# Editing a minibinder against C2-DOMAIN ABA-RELATED 11

An arginine, set between a leucine and a lysine on a strand, is the most distinctive residue of the site on the seed plant protein C2-DOMAIN ABA-RELATED 11. Beside that strand lies a helix rich in leucine and valine. The binder is an 83-residue helical miniprotein. All structures and binding outcomes here are computed, and none has been measured.

Target sequence, possibly a single domain of the protein: MGEPLGLLQVTVIQGKKLVIRDFKSSDPYVIVKLGNESAKTKVINNCLNPVWNEELNFTLKDPAAVLALEVFDKDRFKADDKMGHASLSLQPLISVARLRHVVRVSSGETTLRKVLPDPENCVSRESTISCIDGEVVQSVWLRLCAVESGEIELKIKLIDPPGTNK

Starting binder: GFRELMRKFERLKRMIQAGQGTFRELLAILRALIFEAARMINAGELTQAQIDISFDKQNLLLFLIREADRREAAARGEPPHDQ

Predicted complex (target, then binder):
């Protein structure tokens, strides 16, 4: 059992072009998982381009951690239908965190790394990892797998654990 | 551009290896180079391969600065400046 690497704030910003699961639309929500921790967004009724802007918080312990997302259509009368899934390696974000204390004095955004779409990942658009006012932030769009369409936009912040050396 | 940034990284590496500069002076130089790289990224002046090379060098230099600090602090019987 290792010491935590920090607090991971995952803001589930929005989805785009989600698949239809209920007649002409869907009632989407997102479950986000990190290790044994799980959290979910509210349901947005009757919308294929939902805007959640919902912050979900996790404890980051593993430098090889993978963030997992599952998108569901809420059904009142039967089991919820799957609308795709995605994952994101957090290793690039964690790698940038090593430099945050060097650049912490900056007021503004210092872009340190990019993650590009690749056949081996779910990243659908160029993703930047920056230090913003002392916090490491990744902006990312993920393409949903196992479905014909759909993307989810996330903003991920890694915040130092309490008592981190100054 | 990119080639000049790489020369600046190499110069800093040589300073560290030669035992030149204080911990804080070396960090200040590294910080300035990190900001220079960030400006070039935002201006679209670096390819992805160049961004990756620059990032790897930034991490290597930070590691070397910290290792030099650990050795100097141990020689003086003092704690290092950073973890």
């Amino acid at each position: 059992m290792g010491e935590p690497l920090g607090l991971l704030q995952v803001t589930v910003i929005q989805g785009k072009k989600l698949v239809i699961r209920d007649f002409k639309s869907s009632d989407p929500y997102v479950i986000v998982k990190l290790g044994n921790e799980s959290a979910k967004t509210k349901v947005i009724n009757n919308c294929l381009n939902p805007v959640w802007n919902e912050e979900l918080n996790f404890t980051l312990k593993d430098p090889a951690a993978v963030l997992a997302l599952e998108v569901f259509d809420k059904d009142r009368f039967k089991a919820d239908d799957k609308m795709g899934h995605a994952s994101l390696s957090l290793q690039p974000l964690i790698s940038v965190a090593r430099l945050r204390h060097v650049v912490r004095v900056s007021s503004g955004e210092t872009t340190l790394r990019k993650v590009l779409p690749d056949p081996e990942n779910c990243v659908s658009r160029e993703s930047t990892i920056s230090c913003i006012d002392g916090e490491v932030v990744q902006s990312v769009w993920l393409r949903l797998c196992a479905v014909e369409s759909g993307e989810i936009e996330l903003k991920i912040k890694l915040i130092d654990p309490p008592g981190t050396n100054k | 551009g990119f080639r000049e940034l790489m020369r600046k990284f190499e110069r800093l590496k040589r300073m560290i290896q030669a035992g030149q500069g204080t911990f804080r002076e070396l960090l200040a130089i590294l910080r300035a180079l990190i900001f220079e790289a960030a400006r070039m990224i935002n201006a679209g002046e670096l390819t992805q391969a160049q961004i990756d090379i620059s990032f790897d060098k930034q991490n290597l230099l930070l590691f070397l600065i910290r290792e030099a600090d650990r050795r100097e602090a141990a020689a003086r019987g003092e704690p290092p400046h950073d973890q």

Binder helices 2 and 3 face the site. Edited positions always belong to the binder. Each design is built on, and compared with, the current lead, initially the starting binder.

## R to V at position 31

R31, in helix 2, lies against target V102 and V105 and hydrogen-bonds to the V102 backbone. With valine there, the design ranks far lower and is set aside. V31 finds no steady partner, and the binder shifts, losing contact with target T110 and T111. A side chain branched so near the backbone may fit poorly here.

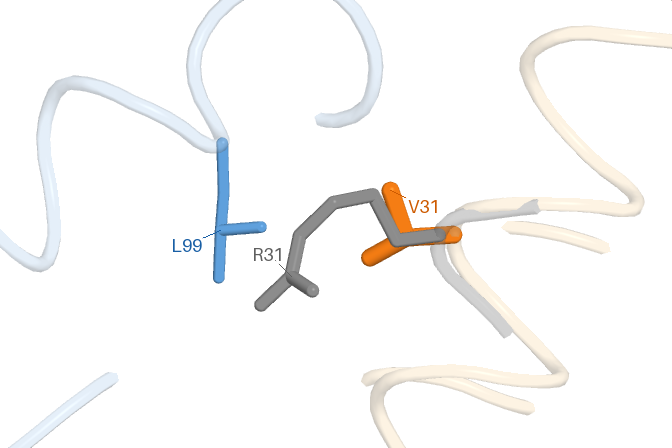
R to V at position 31 near target L99, with the old binder overlaid on the new pose, the old side chain gray, the new one orange and target residues blue. These views use one predicted model apiece and draw its polar contacts as dashes; the text counts only contacts that most of the models share.

## D to T at position 52 and F to L at position 55

Both positions are in helix 3. D52 has no steady partner, while F55 rests on target S95, V96, L99 and R113. Computed binding goes down, and the lead stands. T52 only grazes R113, L55 retains just V96 and R113, and binder N42 loses its hydrogen bond to target T111. Leucine may cover too little surface, though the two effects cannot be separated.

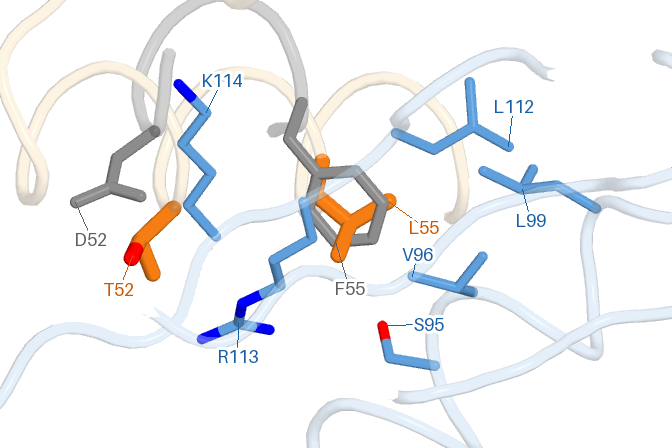
The edits at positions 52 and 55, with target S95, V96, L99, L112, R113 and K114.

## A to E at position 38

A38, in helix 2, touches target T110. Glutamate is expected to hurt badly and is not kept. E38 reaches T110 and L112, and binder D52 gains a salt bridge to target R113, but neighboring helix 2 residues lose their contacts with T110 and T111. The spot probably has little room for a long, charged side chain.

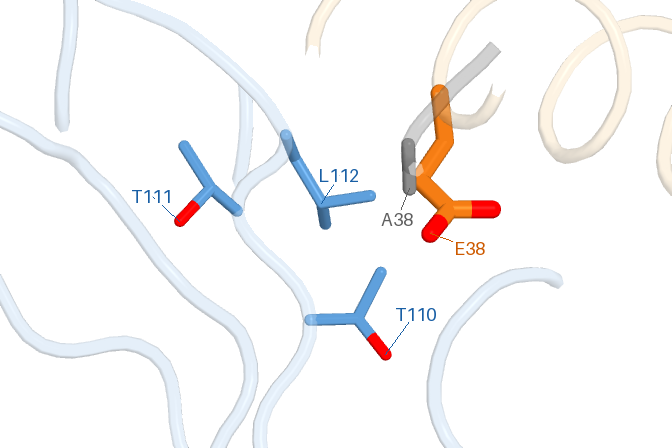
A to E at position 38, with target T110, T111 and L112.

## R to Q at position 31 and Q to L at position 48

R31 contacts target V102 and V105, while Q48, in helix 3, touches target L116 and hydrogen-bonds to the K114 backbone. The pair ranks far below the lead and is dropped. No reliable binding mode emerges. Leucine cannot form the side-chain hydrogen bond of Q48, but either edit could be responsible.

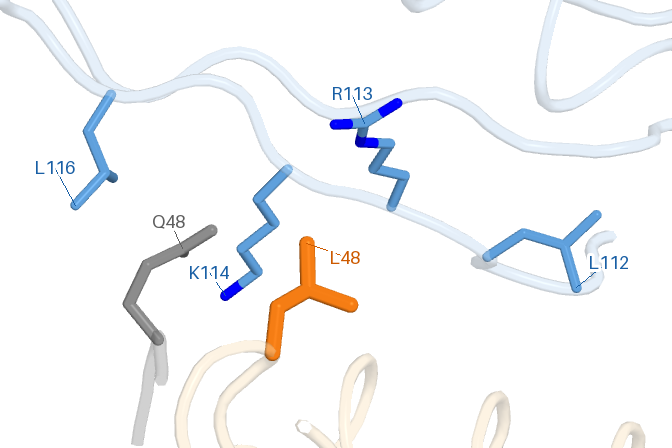
Q to L at position 48, overlaid on the earlier pose, with target L112, R113, K114 and L116.

## R to A at position 31

This edit removes the long side chain that reaches target V105 and the V102 backbone. Computed binding goes up, and the design becomes the current lead. A31 still touches V102. Binder I34, A38 and I41 gain target L99, L112 and R113, respectively, while some contacts with S106, T110 and T111 lapse. The arginine's hydrogen bond appears dispensable. Small, helix-favoring alanine may let helix 2 settle in a way that valine does not.

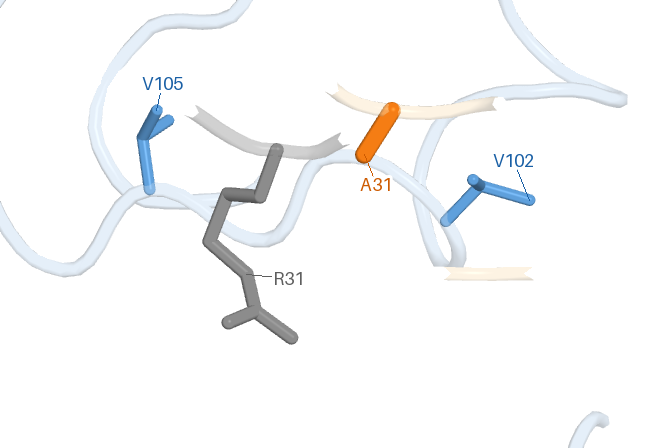
R to A at position 31, with target V102 and V105.

## E to Q at position 72

E72, late in helix 3, has no steady target contact. Removing its charge leaves the ranking essentially unchanged, so the lead keeps glutamate. Q72 also stays clear of the target, which likely explains the indifference.

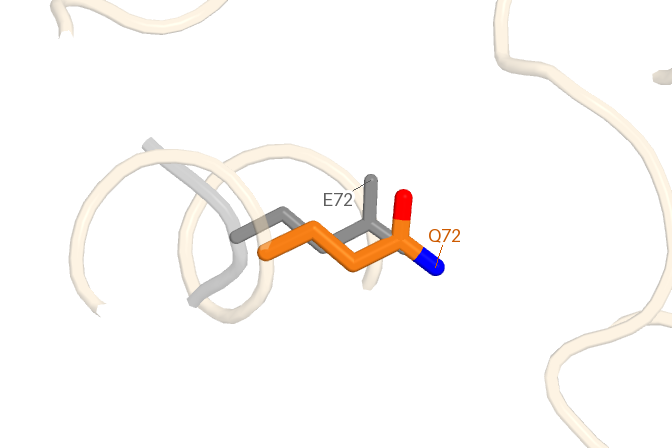
E to Q at position 72, with no target residue close enough to show.

## F to W at position 35 and F to Y at position 55

F35, in helix 2, covers target V103 and T110, and F55 now meets target V96, L99, L112 and R113. The design ranks much lower, and both phenylalanines stay. The new rings keep those partners, with W35 adding L112 and Y55 a hydrogen bond to the L112 backbone. These contacts do not explain the decline, although extra bulk or a partly buried hydroxyl could carry a cost.

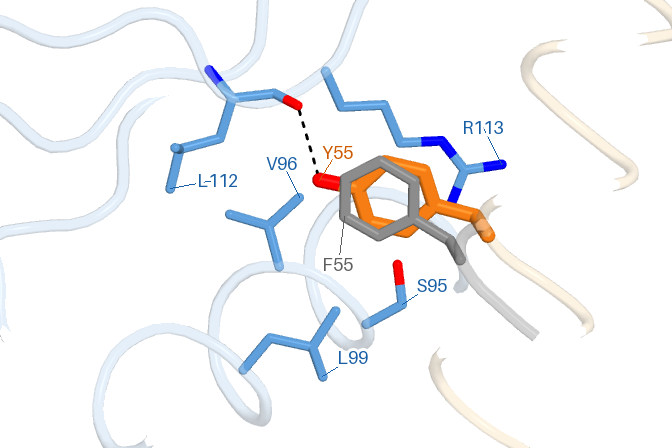
F to Y at position 55, with target S95, V96, L99, L112 and R113.

## I to V at position 41

I41, in helix 2, leans on target R113 and K114. Shortening it by one carbon is expected to hurt greatly, and the lead is retained. The variant has no dependable pose. Isoleucine may supply just the reach needed to meet the nonpolar stems of these charged residues.

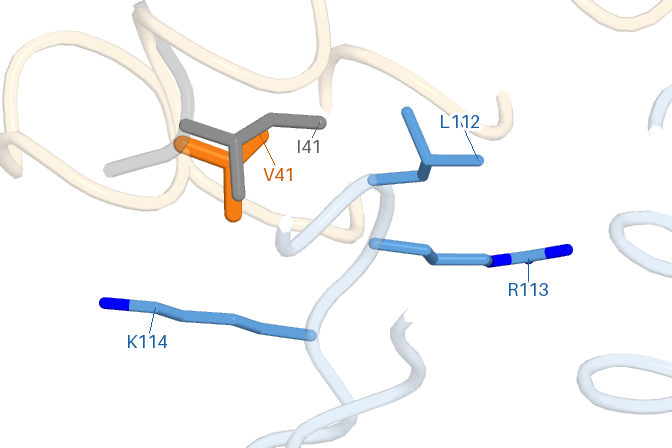
I to V at position 41, overlaid on the earlier pose, with target L112, R113 and K114.

## Q to Y at position 58

Q58, in helix 3, sits against target L99. Computed binding falls sharply with tyrosine, which is discarded. The binder cannot be placed with confidence, perhaps because a rigid ring crowds the target helix where flexible glutamine can adapt.

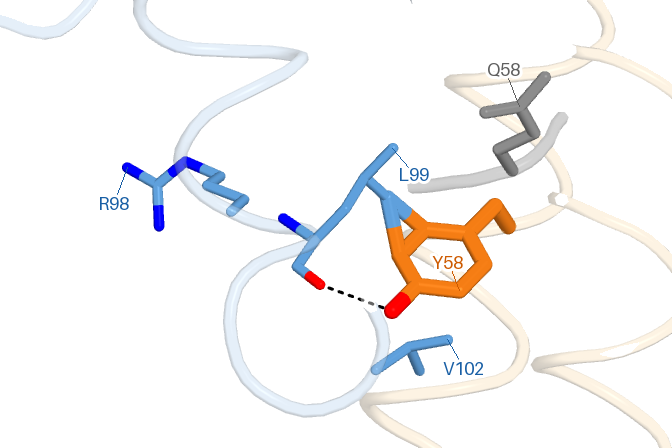
Q to Y at position 58, with target R98, L99 and V102.

## E to R at position 4 and Q to M at position 83

E4, in helix 1, has no steady target contact, and Q83, the binder's last residue, only brushes target N165 and K166. This design ranks higher and takes over as the current lead. R4 still has no partner, but M83 lies against target H101 and forms a hydrogen bond to R104 through its own backbone. Methionine's flexible, nonpolar chain may help seat the tail. Neither edit is tested alone, however, and the charge reversal could also contribute.

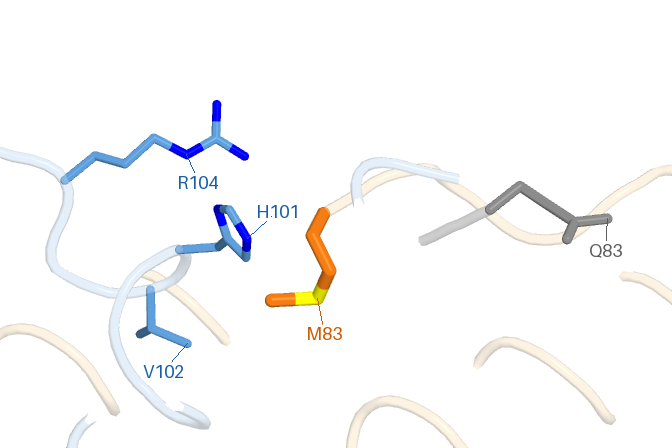
Q to M at position 83, with the old binder overlaid on the new pose, near target H101, V102 and R104.

## D to F at position 52 and N to V at position 59

In the current lead, D52 forms a salt bridge with target R113. N59, also in helix 3, touches target L99 and hydrogen-bonds to the side chain and backbone of S95. The design ranks far lower and is not pursued. Its pose is uncertain. Neither nonpolar replacement can reproduce those polar bonds, a plausible cause that cannot be pinned on one position.

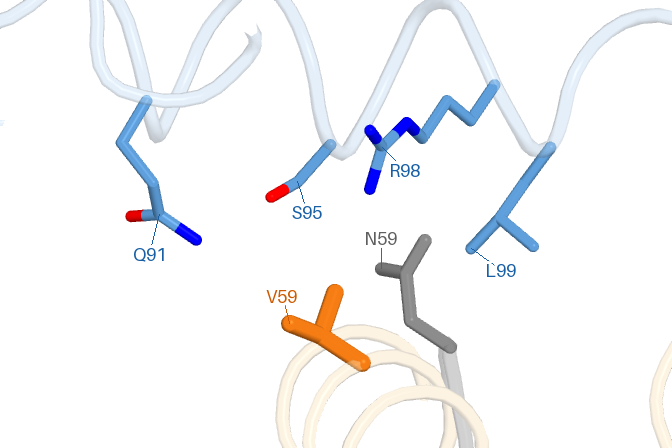
N to V at position 59, with target Q91, S95, R98 and L99.

## I to L at position 51

I51, in helix 3, rests against target R113. Its isomer leucine lowers computed binding steeply, so isoleucine remains. L51 contacts K114 instead. Binder I34, A38 and I41 lose target L99, L112 and R113, and several contacts of the starting binder return. Side-chain branching appears to influence how the whole binder sits.

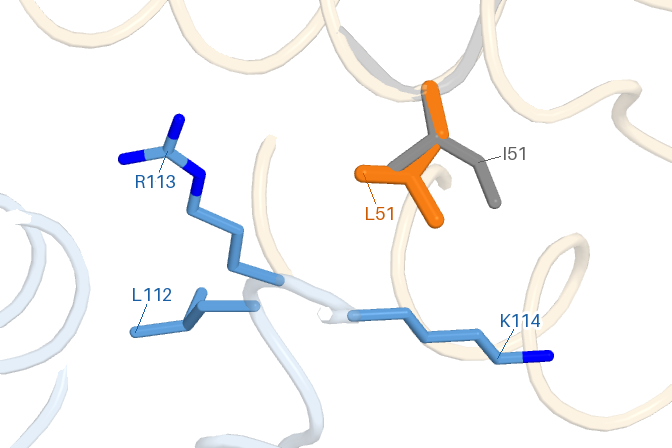
I to L at position 51, with the old binder overlaid on the new pose, near target L112, R113 and K114.

## I to L at position 34 and Q to H at position 48

I34, in helix 2, nestles among target L99, V102 and V103. Q48 now touches target L116 and hydrogen-bonds to its backbone. Together the edits are expected to hurt severely, and neither is kept. No convincing pose is found. A reshaped hydrophobic contact or an altered hydrogen-bond geometry could each account for this.

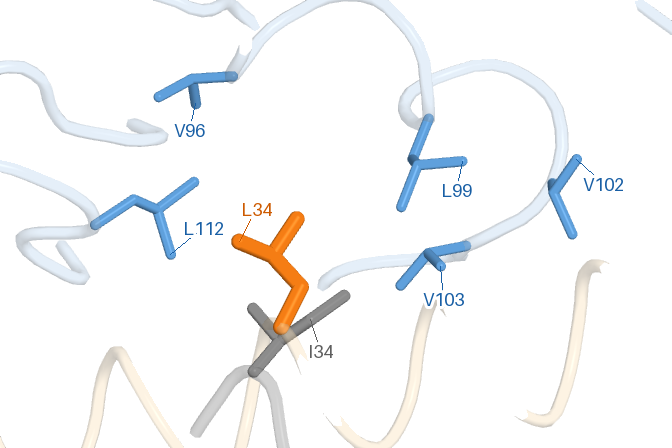
I to L at position 34, with target V96, L99, V102, V103 and L112.

## L to V at position 46

L46 lies in the loop between helices 2 and 3, without a steady target partner. Computed binding holds about level, and the lead is unchanged. V46 has no partner either, and the loop seems to tolerate the smaller nonpolar residue.

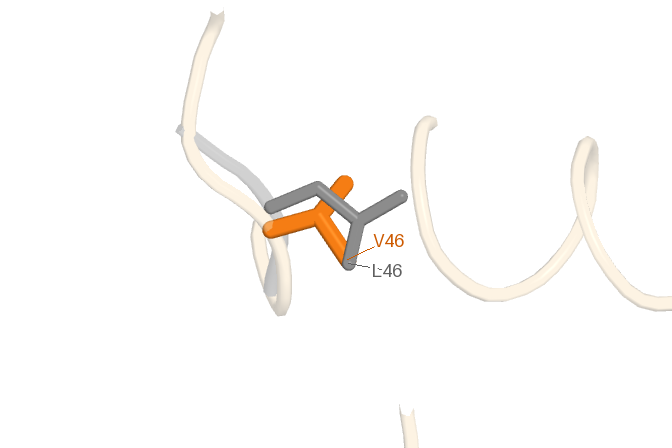
L to V at position 46, with no target residue within drawing range.

## L to Q at position 46 and D to T at position 52

L46 is off the interface, whereas D52 pairs with target R113. The combination ranks far lower and is rejected. It yields no trustworthy pose. Neutral threonine cannot keep the salt bridge, which is a likely cost, but polar glutamine might also unsettle the loop.

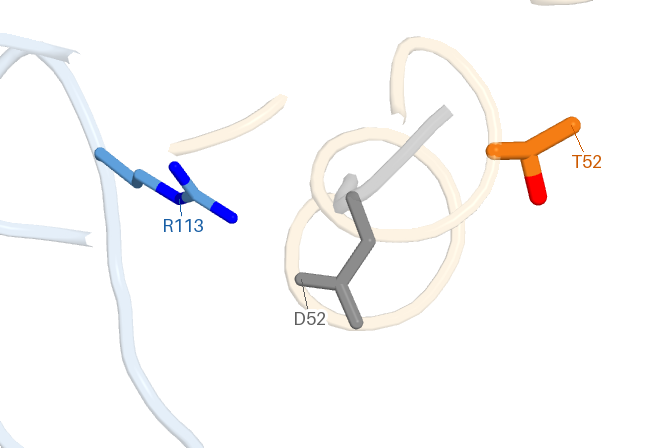
D to T at position 52, overlaid on the earlier pose, with target R113.

## F to R at position 35 and A to E at position 38

F35 now spans target V103, V105 and T110, and A38 touches target L112. Computed binding drops heavily, leaving the lead in place. R35 has no steady partner. E38 still meets L112, but binder I34 and I41 lose target L99 and R113. Charges probably suit this largely nonpolar patch poorly, consistent with the earlier result for glutamate alone.

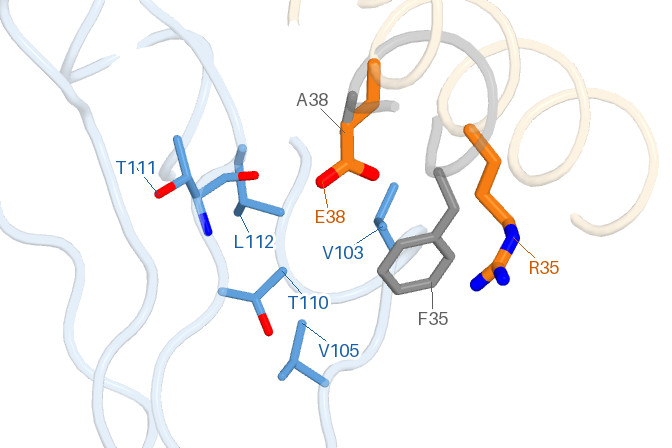
The edits at positions 35 and 38, with target V103, V105, T110, T111 and L112.

## A to V at position 38 and Q to V at position 48

A38 contacts target L112, and Q48 both touches and hydrogen-bonds to target L116. The double valine design ranks much lower and is not carried forward. Both valines keep the packing contacts, but the bond to L116 disappears, as does the one from binder N42 to the target T111 backbone. Added bulk at position 38, lost polarity at position 48, or both may be responsible.

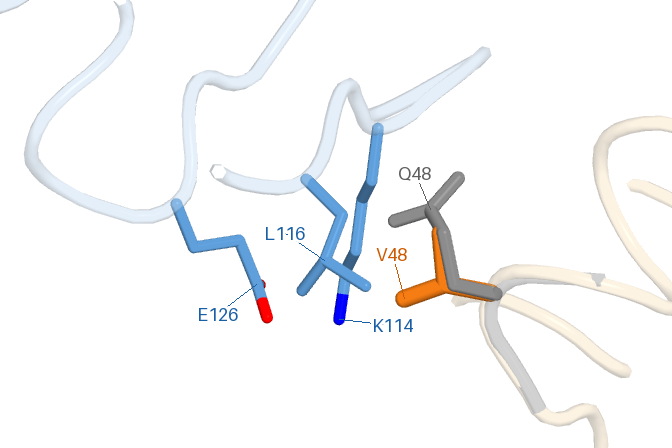
Q to V at position 48, with the old binder overlaid on the new pose, near target K114, L116 and E126.

## K to F at position 57

K57, in helix 3, makes no steady target contact. With phenylalanine the design ranks about the same, and the lead keeps lysine. F57 also finds no partner, so the ring apparently adds nothing to the interface.

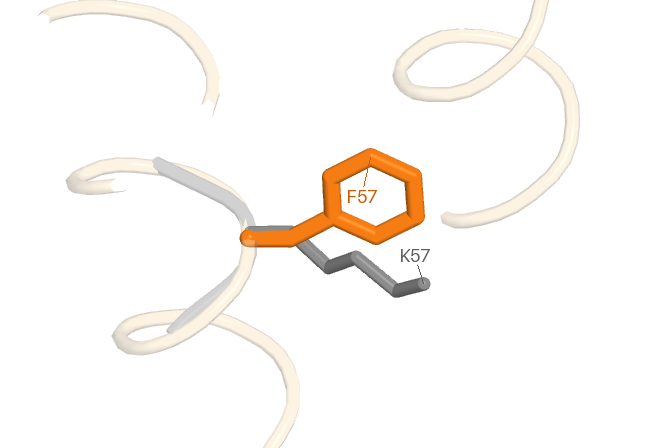
K to F at position 57, with no target residue near enough to appear.

## The final design

The best design carries R to A at position 31, E to R at position 4 and Q to M at position 83. It ranks far above the starting binder, with a confidently predicted interface.

Final binder: GFRRLMRKFERLKRMIQAGQGTFRELLAILAALIFEAARMINAGELTQAQIDISFDKQNLLLFLIREADRREAAARGEPPHDM

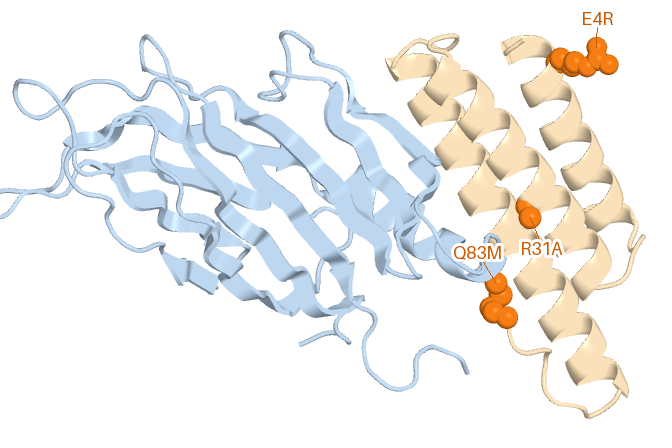
The whole final complex, with the target pale blue, the binder pale orange and the side chains that differ from the start as orange spheres.

## What the target favors

The predictions favor a closely fitted nonpolar core. Binder L30, I34, F35, F55 and L62 cover the patch formed by target V96, L99, V102, V103 and L112, with flexible Q58 alongside. Alanine is preferred at positions 31 and 38. Isoleucines at positions 41 and 51 flank target R113, and even a conservative swap at either is expected to hurt.

Around this core, the favored design has an acid at position 52 for target R113, and amides at positions 42, 48 and 59 that hydrogen-bond to target T111, L116 and S95. A terminal methionine meets target H101. Position 42 is never edited, and the evidence for the others comes from paired edits, so their individual value is less certain.

The predictions argue against valine at position 31, charge at positions 35 and 38, larger rings at positions 35 and 55 together, tyrosine at position 58, and edits that strip away the surrounding polar bonds.